# Antibody side chains against a polymerase beta nucleotidyltransferase domain

The target is a bacterial polymerase beta nucleotidyltransferase domain-containing protein.

Target sequence: MIKATPEQLKIISAILAVHVPGVEARVFGSRITGTPKDYSDLDLALVGAAKLDTAVIGNLREAFEESDIPFRVDIIDWHSISKEFQKIILKKYEVLTP

Starting Fv, with the heavy chain (HC) and light chain (LC) each numbered sequentially: VH: QVQLVQSGAEVKKPGSSVKVSCKASGGTLNPLINHWVRQAPGQGLEYLGYILHNYFFINYNEKFKGRVTITADKSTSTAYMELSSLRSEDTAVYYCARTDISPHIMLRQYWGQGTMVTVSS VL: DVVMTQSPLSLPVTLGQPASISCRSSQSVLSEYGINMLYWFQQRPGQSPRRLIYKASKRASGVPDRFSGSGSGTDFTLKISRVEAEDVGVYYCMQKPHKPYTFGQGTKLEIK

All structures and outcomes here are computed predictions, and none has been checked at the bench.

## CDR-L1 and the HC loops beside target V18

Step 1 is LC E32R, which, according to the structural model, leaves binding about the same. The glutamate in CDR-L1 only grazes target K37 and D38, while the arginine lies against target P70 and F71. The antibody also sits differently on the target, so this is more than a local swap, and the new contacts bring no net gain. The starting design remains the running best.

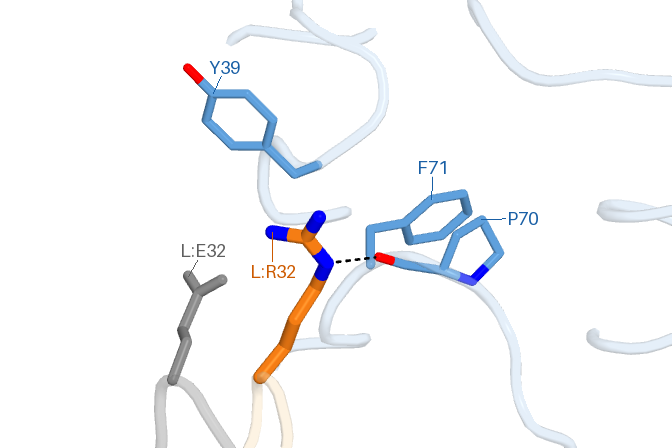
LC E32R near target Y39, P70 and F71, with the old binder laid onto the new pose, the old side chain gray, the new one orange and target residues blue. These views use one predicted model apiece and draw its polar contacts as dashes; the text follows the consensus of the predictions, so the two can differ.

Step 2, HC P103T, makes for a worse predicted binder. The proline in CDR-H3 rests against target V18 and H19. With threonine, the model cannot place the antibody reliably, so there are no new contacts to compare. Proline offers a nonpolar ring and a constrained backbone, and either could matter here.

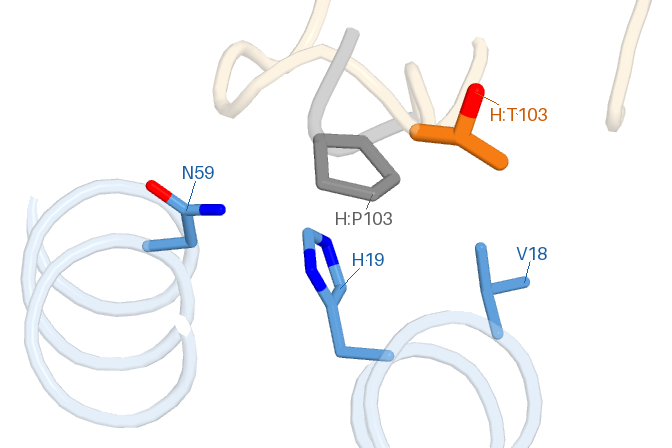
HC P103T with target V18, H19 and N59.

In step 3, our model suggests that HC N30D hinders recognition of the target. The asparagine in CDR-H1 sits against target V18, which the aspartate hardly reaches. The two side chains are nearly the same size, so the likely problem is putting a charge beside a hydrophobic residue. Neither this mutation nor the previous one is kept.

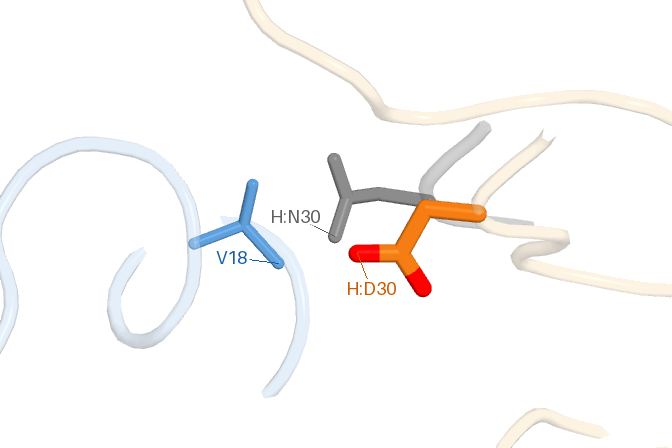
HC N30D beside target V18.

## The C-terminal side of CDR-H3, and CDR-H2

Step 4 is HC R108T, and computed binding is essentially unaffected. The arginine brushes target E66, and the threonine makes no consistent contact. You might expect a penalty for removing a positive charge near a glutamate, but this pair appears too loosely engaged to matter. The starting design is still the running best.

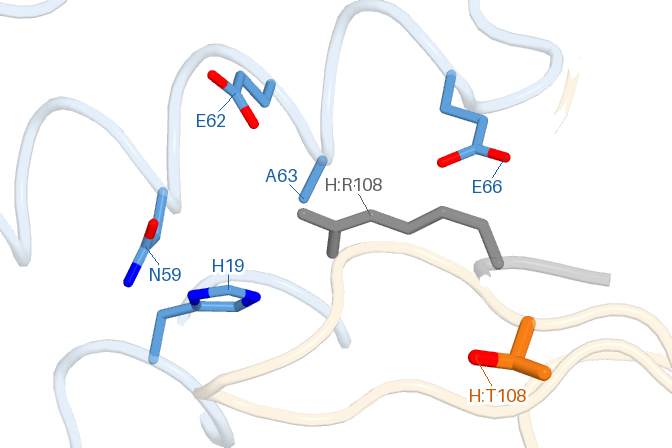
HC R108T with target H19, N59, E62, A63 and E66.

Step 5, HC M106P, is predicted to make a better binder. The methionine has no lasting contact with the target, whereas the proline just reaches E62 and E66 on a target helix. Such light contact hardly explains the gain, so proline may instead help by holding CDR-H3 in a suitable shape. This variant becomes the running best.

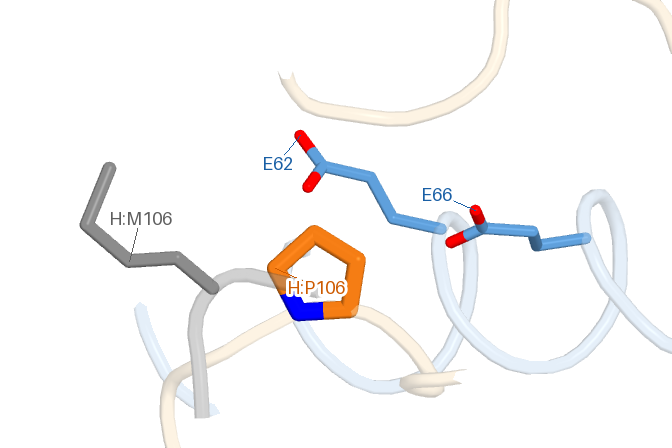
HC M106P near target E62 and E66, with the old binder laid onto the new pose.

For step 6, our model suggests that HC F56D has little effect on recognition. Neither side chain at this CDR-H2 position stays in contact with the target, which probably explains why a change as drastic as aromatic to acidic is tolerated. The mutation is not carried forward.

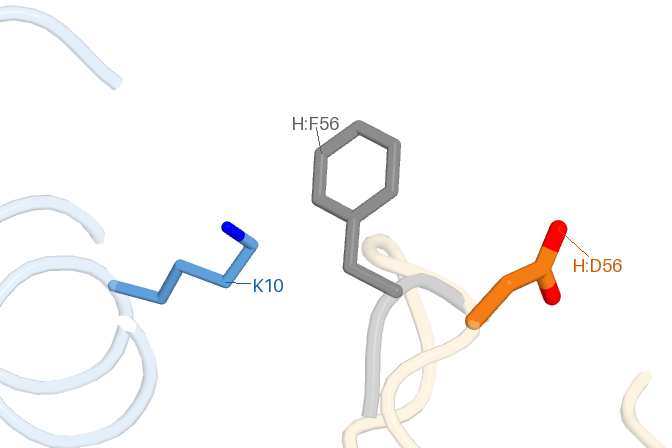
HC F56D with target K10.

Step 7 is HC L107V, which leaves modelled binding roughly where it was. The leucine lies against target A63, E66 and S67, and its backbone hydrogen bonds to E66. Valine retains the packing with A63 and E66 but gives up the rest. That shared nonpolar contact may be the part that counts. The running best keeps leucine.

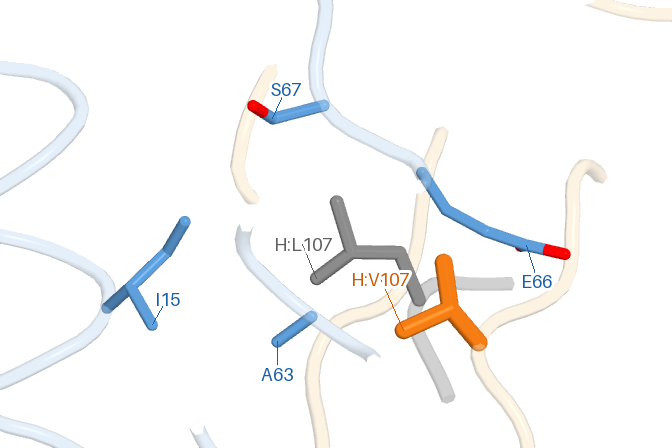
HC L107V with target I15, A63, E66 and S67.

## The target's E65–F71 stretch and E7–V18 helix

Step 8, LC K55R, makes for a far worse predicted binder. The lysine in CDR-L2 hydrogen bonds to the backbone of target E65, S67 and I69, where a helix runs into a loop. Arginine keeps the bonds to E65 and I69 but misses S67. The pose also shifts, and HC L107 loses its contacts with target A63 and S67 and its backbone bond to E66.

Both residues are positive, which points to shape as the cause. Lysine's compact ammonium group can sit among converging backbone carbonyls, where arginine's broad, flat guanidinium plausibly fits only by displacing the antibody. The lysine stays.

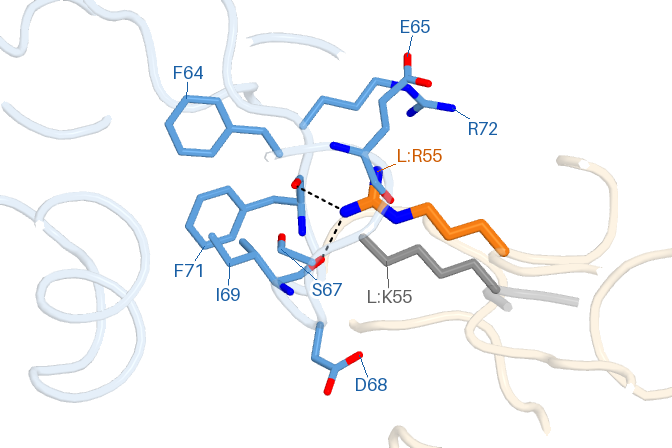
LC K55R with target F64, E65, S67, D68, I69, F71 and R72.

In step 9, our model suggests that LC S31R severely hinders recognition. The serine hydrogen bonds to the backbone of target P70, and the arginine variant yields no trustworthy placement. A reasonable inference is that CDR-L1 approaches too closely here to accept a long, charged side chain in place of a short hydroxyl. The mutation is dropped.

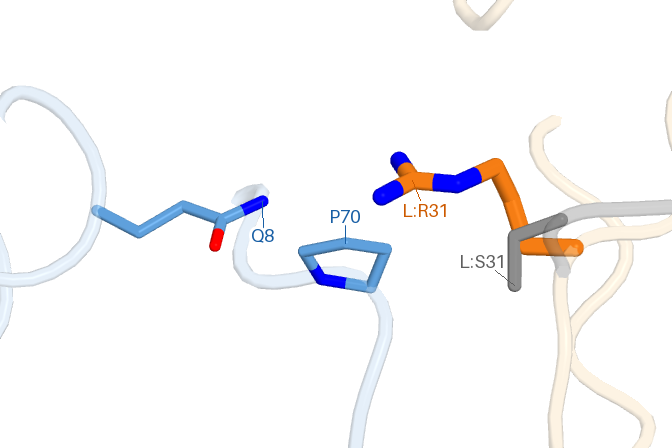
LC S31R near target Q8 and P70, with the variant laid onto the earlier design's pose.

Step 10 is HC Y50A, which, according to the structural model, sharply decreases binding. The tyrosine both leans on target E7 and hydrogen bonds to it. Alanine has neither the reach nor the hydroxyl for that job, and the model no longer settles on a pose. This mutation cannot tell us whether the ring or the hydrogen bond matters more. The tyrosine is retained.

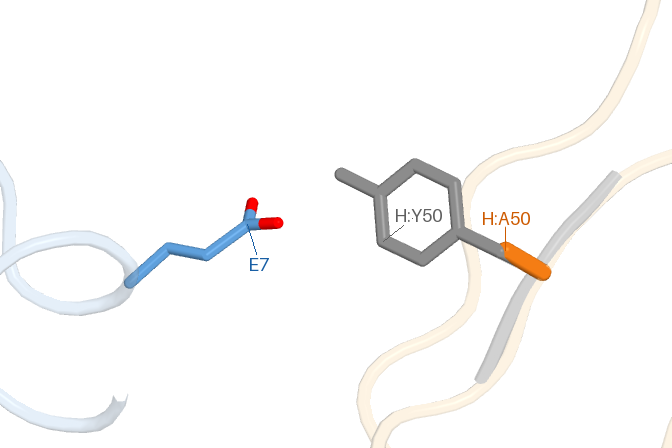
HC Y50A near target E7, with the variant laid onto the earlier design's pose.

Step 11, LC Y54R, makes for an essentially unchanged binder in the prediction. This framework tyrosine lies across target E65 and E66. Arginine preserves that packing and adds a salt bridge to E66 and a hydrogen bond to the E65 backbone, while HC L107 loses its backbone bond to E66. The cost of desolvating and ordering a long, charged side chain may cancel what the new bonds offer. The running best does not change.

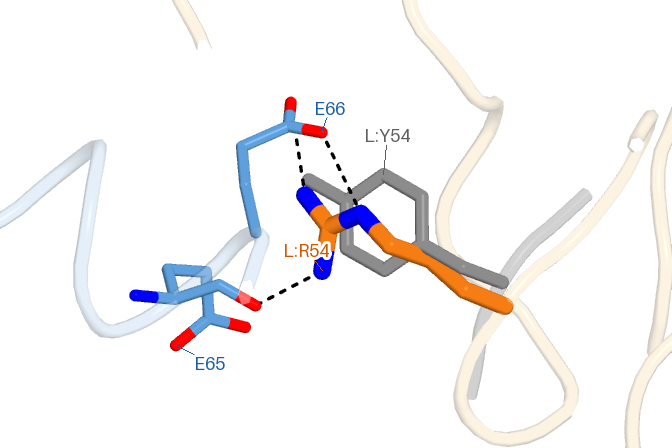
LC Y54R with target E65 and E66.

For step 12, our model suggests that LC Y33L greatly impairs recognition. The tyrosine nestles against target R31, P70 and F71, and with leucine the pose becomes too uncertain to read. A flat aromatic ring is a good partner for arginine, proline and phenylalanine alike, so hydrophobicity alone is probably not enough here. This mutation is also set aside.

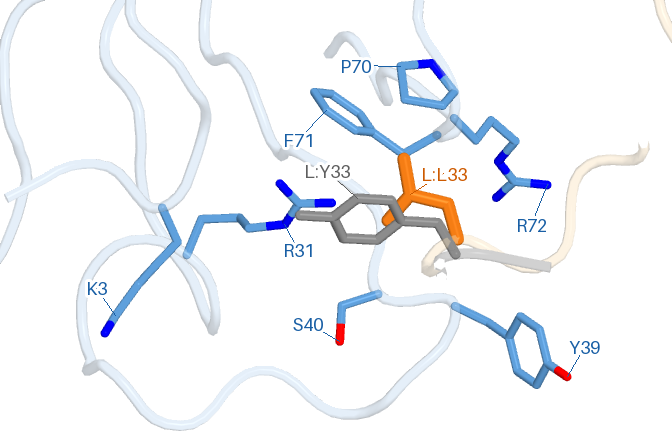
LC Y33L near target R31, P70, F71 and their neighbors, with the variant laid onto the earlier design's pose.

Step 13 is HC I101R, and predicted binding decreases. The isoleucine covers a hydrophobic patch formed by target A14, I15 and V18. In the variant the antibody docks differently, and the arginine ends up against target E65, P70, F71 and R72, with a salt bridge to E65 and hydrogen bonds to the backbone of E65 and I69. That looks impressive, but it apparently does not repay abandoning the original hydrophobic fit. The isoleucine stays.

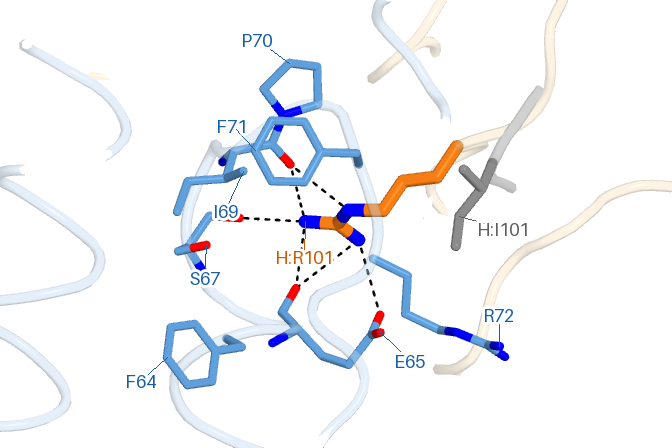
HC I101R near target E65, I69, P70, F71 and R72, with the old binder laid onto the new pose.

Step 14, LC Y54N, is expected to make a better binder. The tyrosine's packing against target E65 and E66 gives way to a hydrogen bond from asparagine to E66. Nearby, HC P106 settles onto target E66, while HC L107 loses its backbone bond to that residue. Since bulky tyrosine and arginine fare alike, a smaller polar side chain may help by leaving CDR-H3 room to close in. The running best now carries HC M106P + LC Y54N.

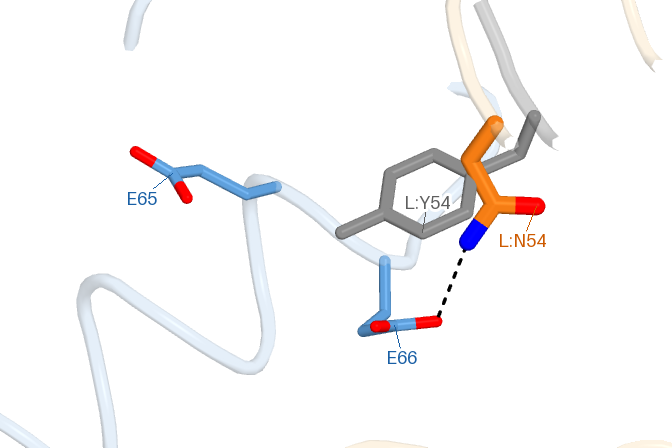
LC Y54N with target E65 and E66.

## CDR-H3 by target N59 and CDR-L1 by target P70

In step 15, our model suggests that HC I105G enhances recognition. The isoleucine only skims target H19, and the glycine makes similarly faint contact with target H19, N59 and A63. The hydrogen bond from LC N54 to target E66 disappears, so that bond seems dispensable. The contacts do not account for the gain, though glycine may let the loop turn more easily just before HC P106. The mutation joins the running best.

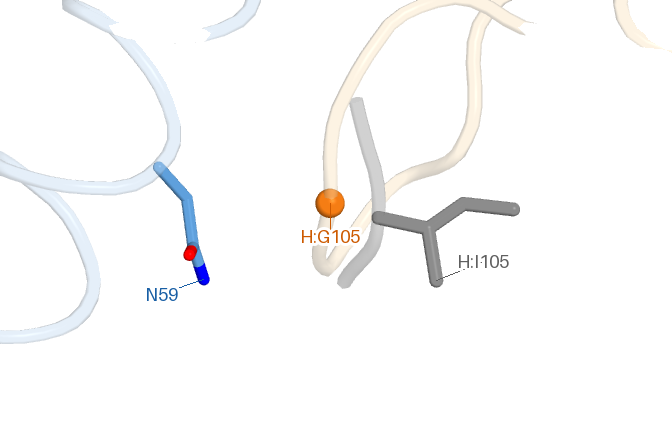
HC I105G beside target N59.

Step 16 is HC H104E, which, according to the structural model, leaves binding much the same. The histidine hydrogen bonds through its backbone to target N59, which the glutamate only grazes. HC P103 also loses a backbone bond to target H19, while HC L107 regains its own to target E66. These changes may roughly cancel, and the histidine is kept.

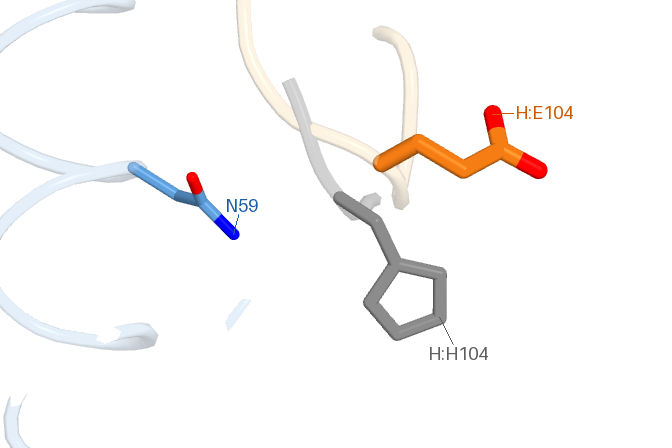
HC H104E beside target N59.

Step 17, LC S31T, makes for a practically unchanged predicted binder. Threonine preserves the serine's hydrogen bond to the backbone of target P70, and the backbone bond from HC L107 to target E66 returns without evident benefit. Taken with LC S31R, this suggests that the position suits a small side chain bearing a hydroxyl. The running best keeps serine.

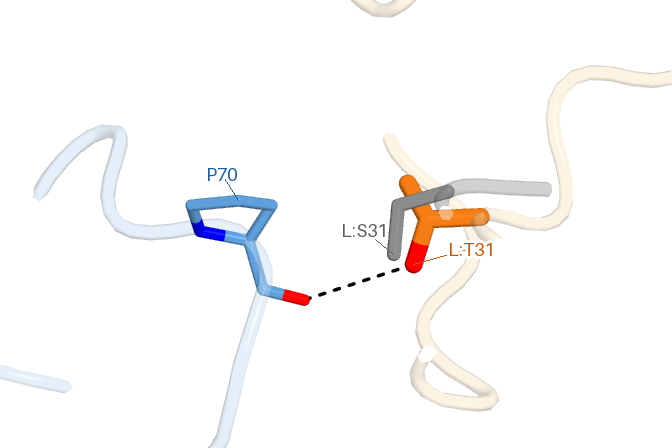
LC S31T beside target P70.

## The interface as a whole

The best design of the series carries HC I105G + HC M106P + LC Y54N. It is predicted to be a far better binder than the start, and its interface is modelled with confidence.

Final sequence: VH: QVQLVQSGAEVKKPGSSVKVSCKASGGTLNPLINHWVRQAPGQGLEYLGYILHNYFFINYNEKFKGRVTITADKSTSTAYMELSSLRSEDTAVYYCARTDISPHGPLRQYWGQGTMVTVSS VL: DVVMTQSPLSLPVTLGQPASISCRSSQSVLSEYGINMLYWFQQRPGQSPRRLINKASKRASGVPDRFSGSGSGTDFTLKISRVEAEDVGVYYCMQKPHKPYTFGQGTKLEIK

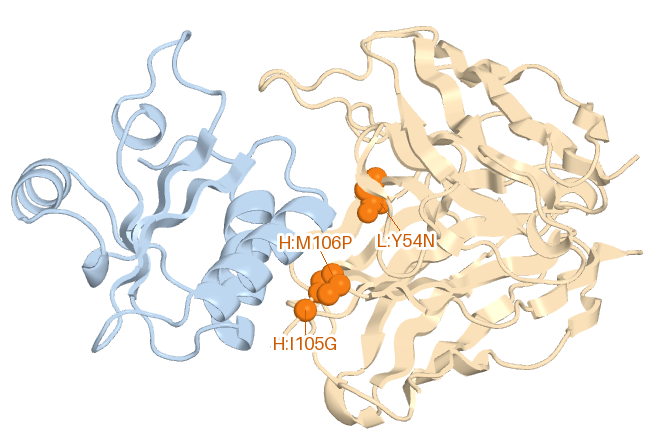
The whole final complex, with the target pale blue, the binder pale orange and the side chains that differ from the start as orange spheres.

Along the target's E65–F71 stretch, the predictions favor closely fitted chemistry: lysine at LC 55 for the backbone carbonyls, serine or threonine at LC 31 for the P70 backbone, and tyrosine at LC 33 against target R31, P70 and F71. LC I35 and LC M37 add packing there, and LC K96 forms a salt bridge with target D68, although no step tests these positions.

Along the target's E7–V18 helix, they favor tyrosine at HC 50 for E7, hydrophobic isoleucine at HC 101, proline at HC 103, and neutral asparagine over aspartate at HC 30. The modelled gains come from glycine at HC 105 and proline at HC 106, probably through loop shape, and from a short amide at LC 54. Either leucine or valine serves at HC 107, and LC 32, HC 56, HC 104 and HC 108 tolerate the mutations tried.

The predictions argue against arginine at LC 31 or LC 55, even where it conserves the charge, against putting a charge on the hydrophobic patch around target V18, and against stripping the rings from HC Y50, HC P103 or LC Y33.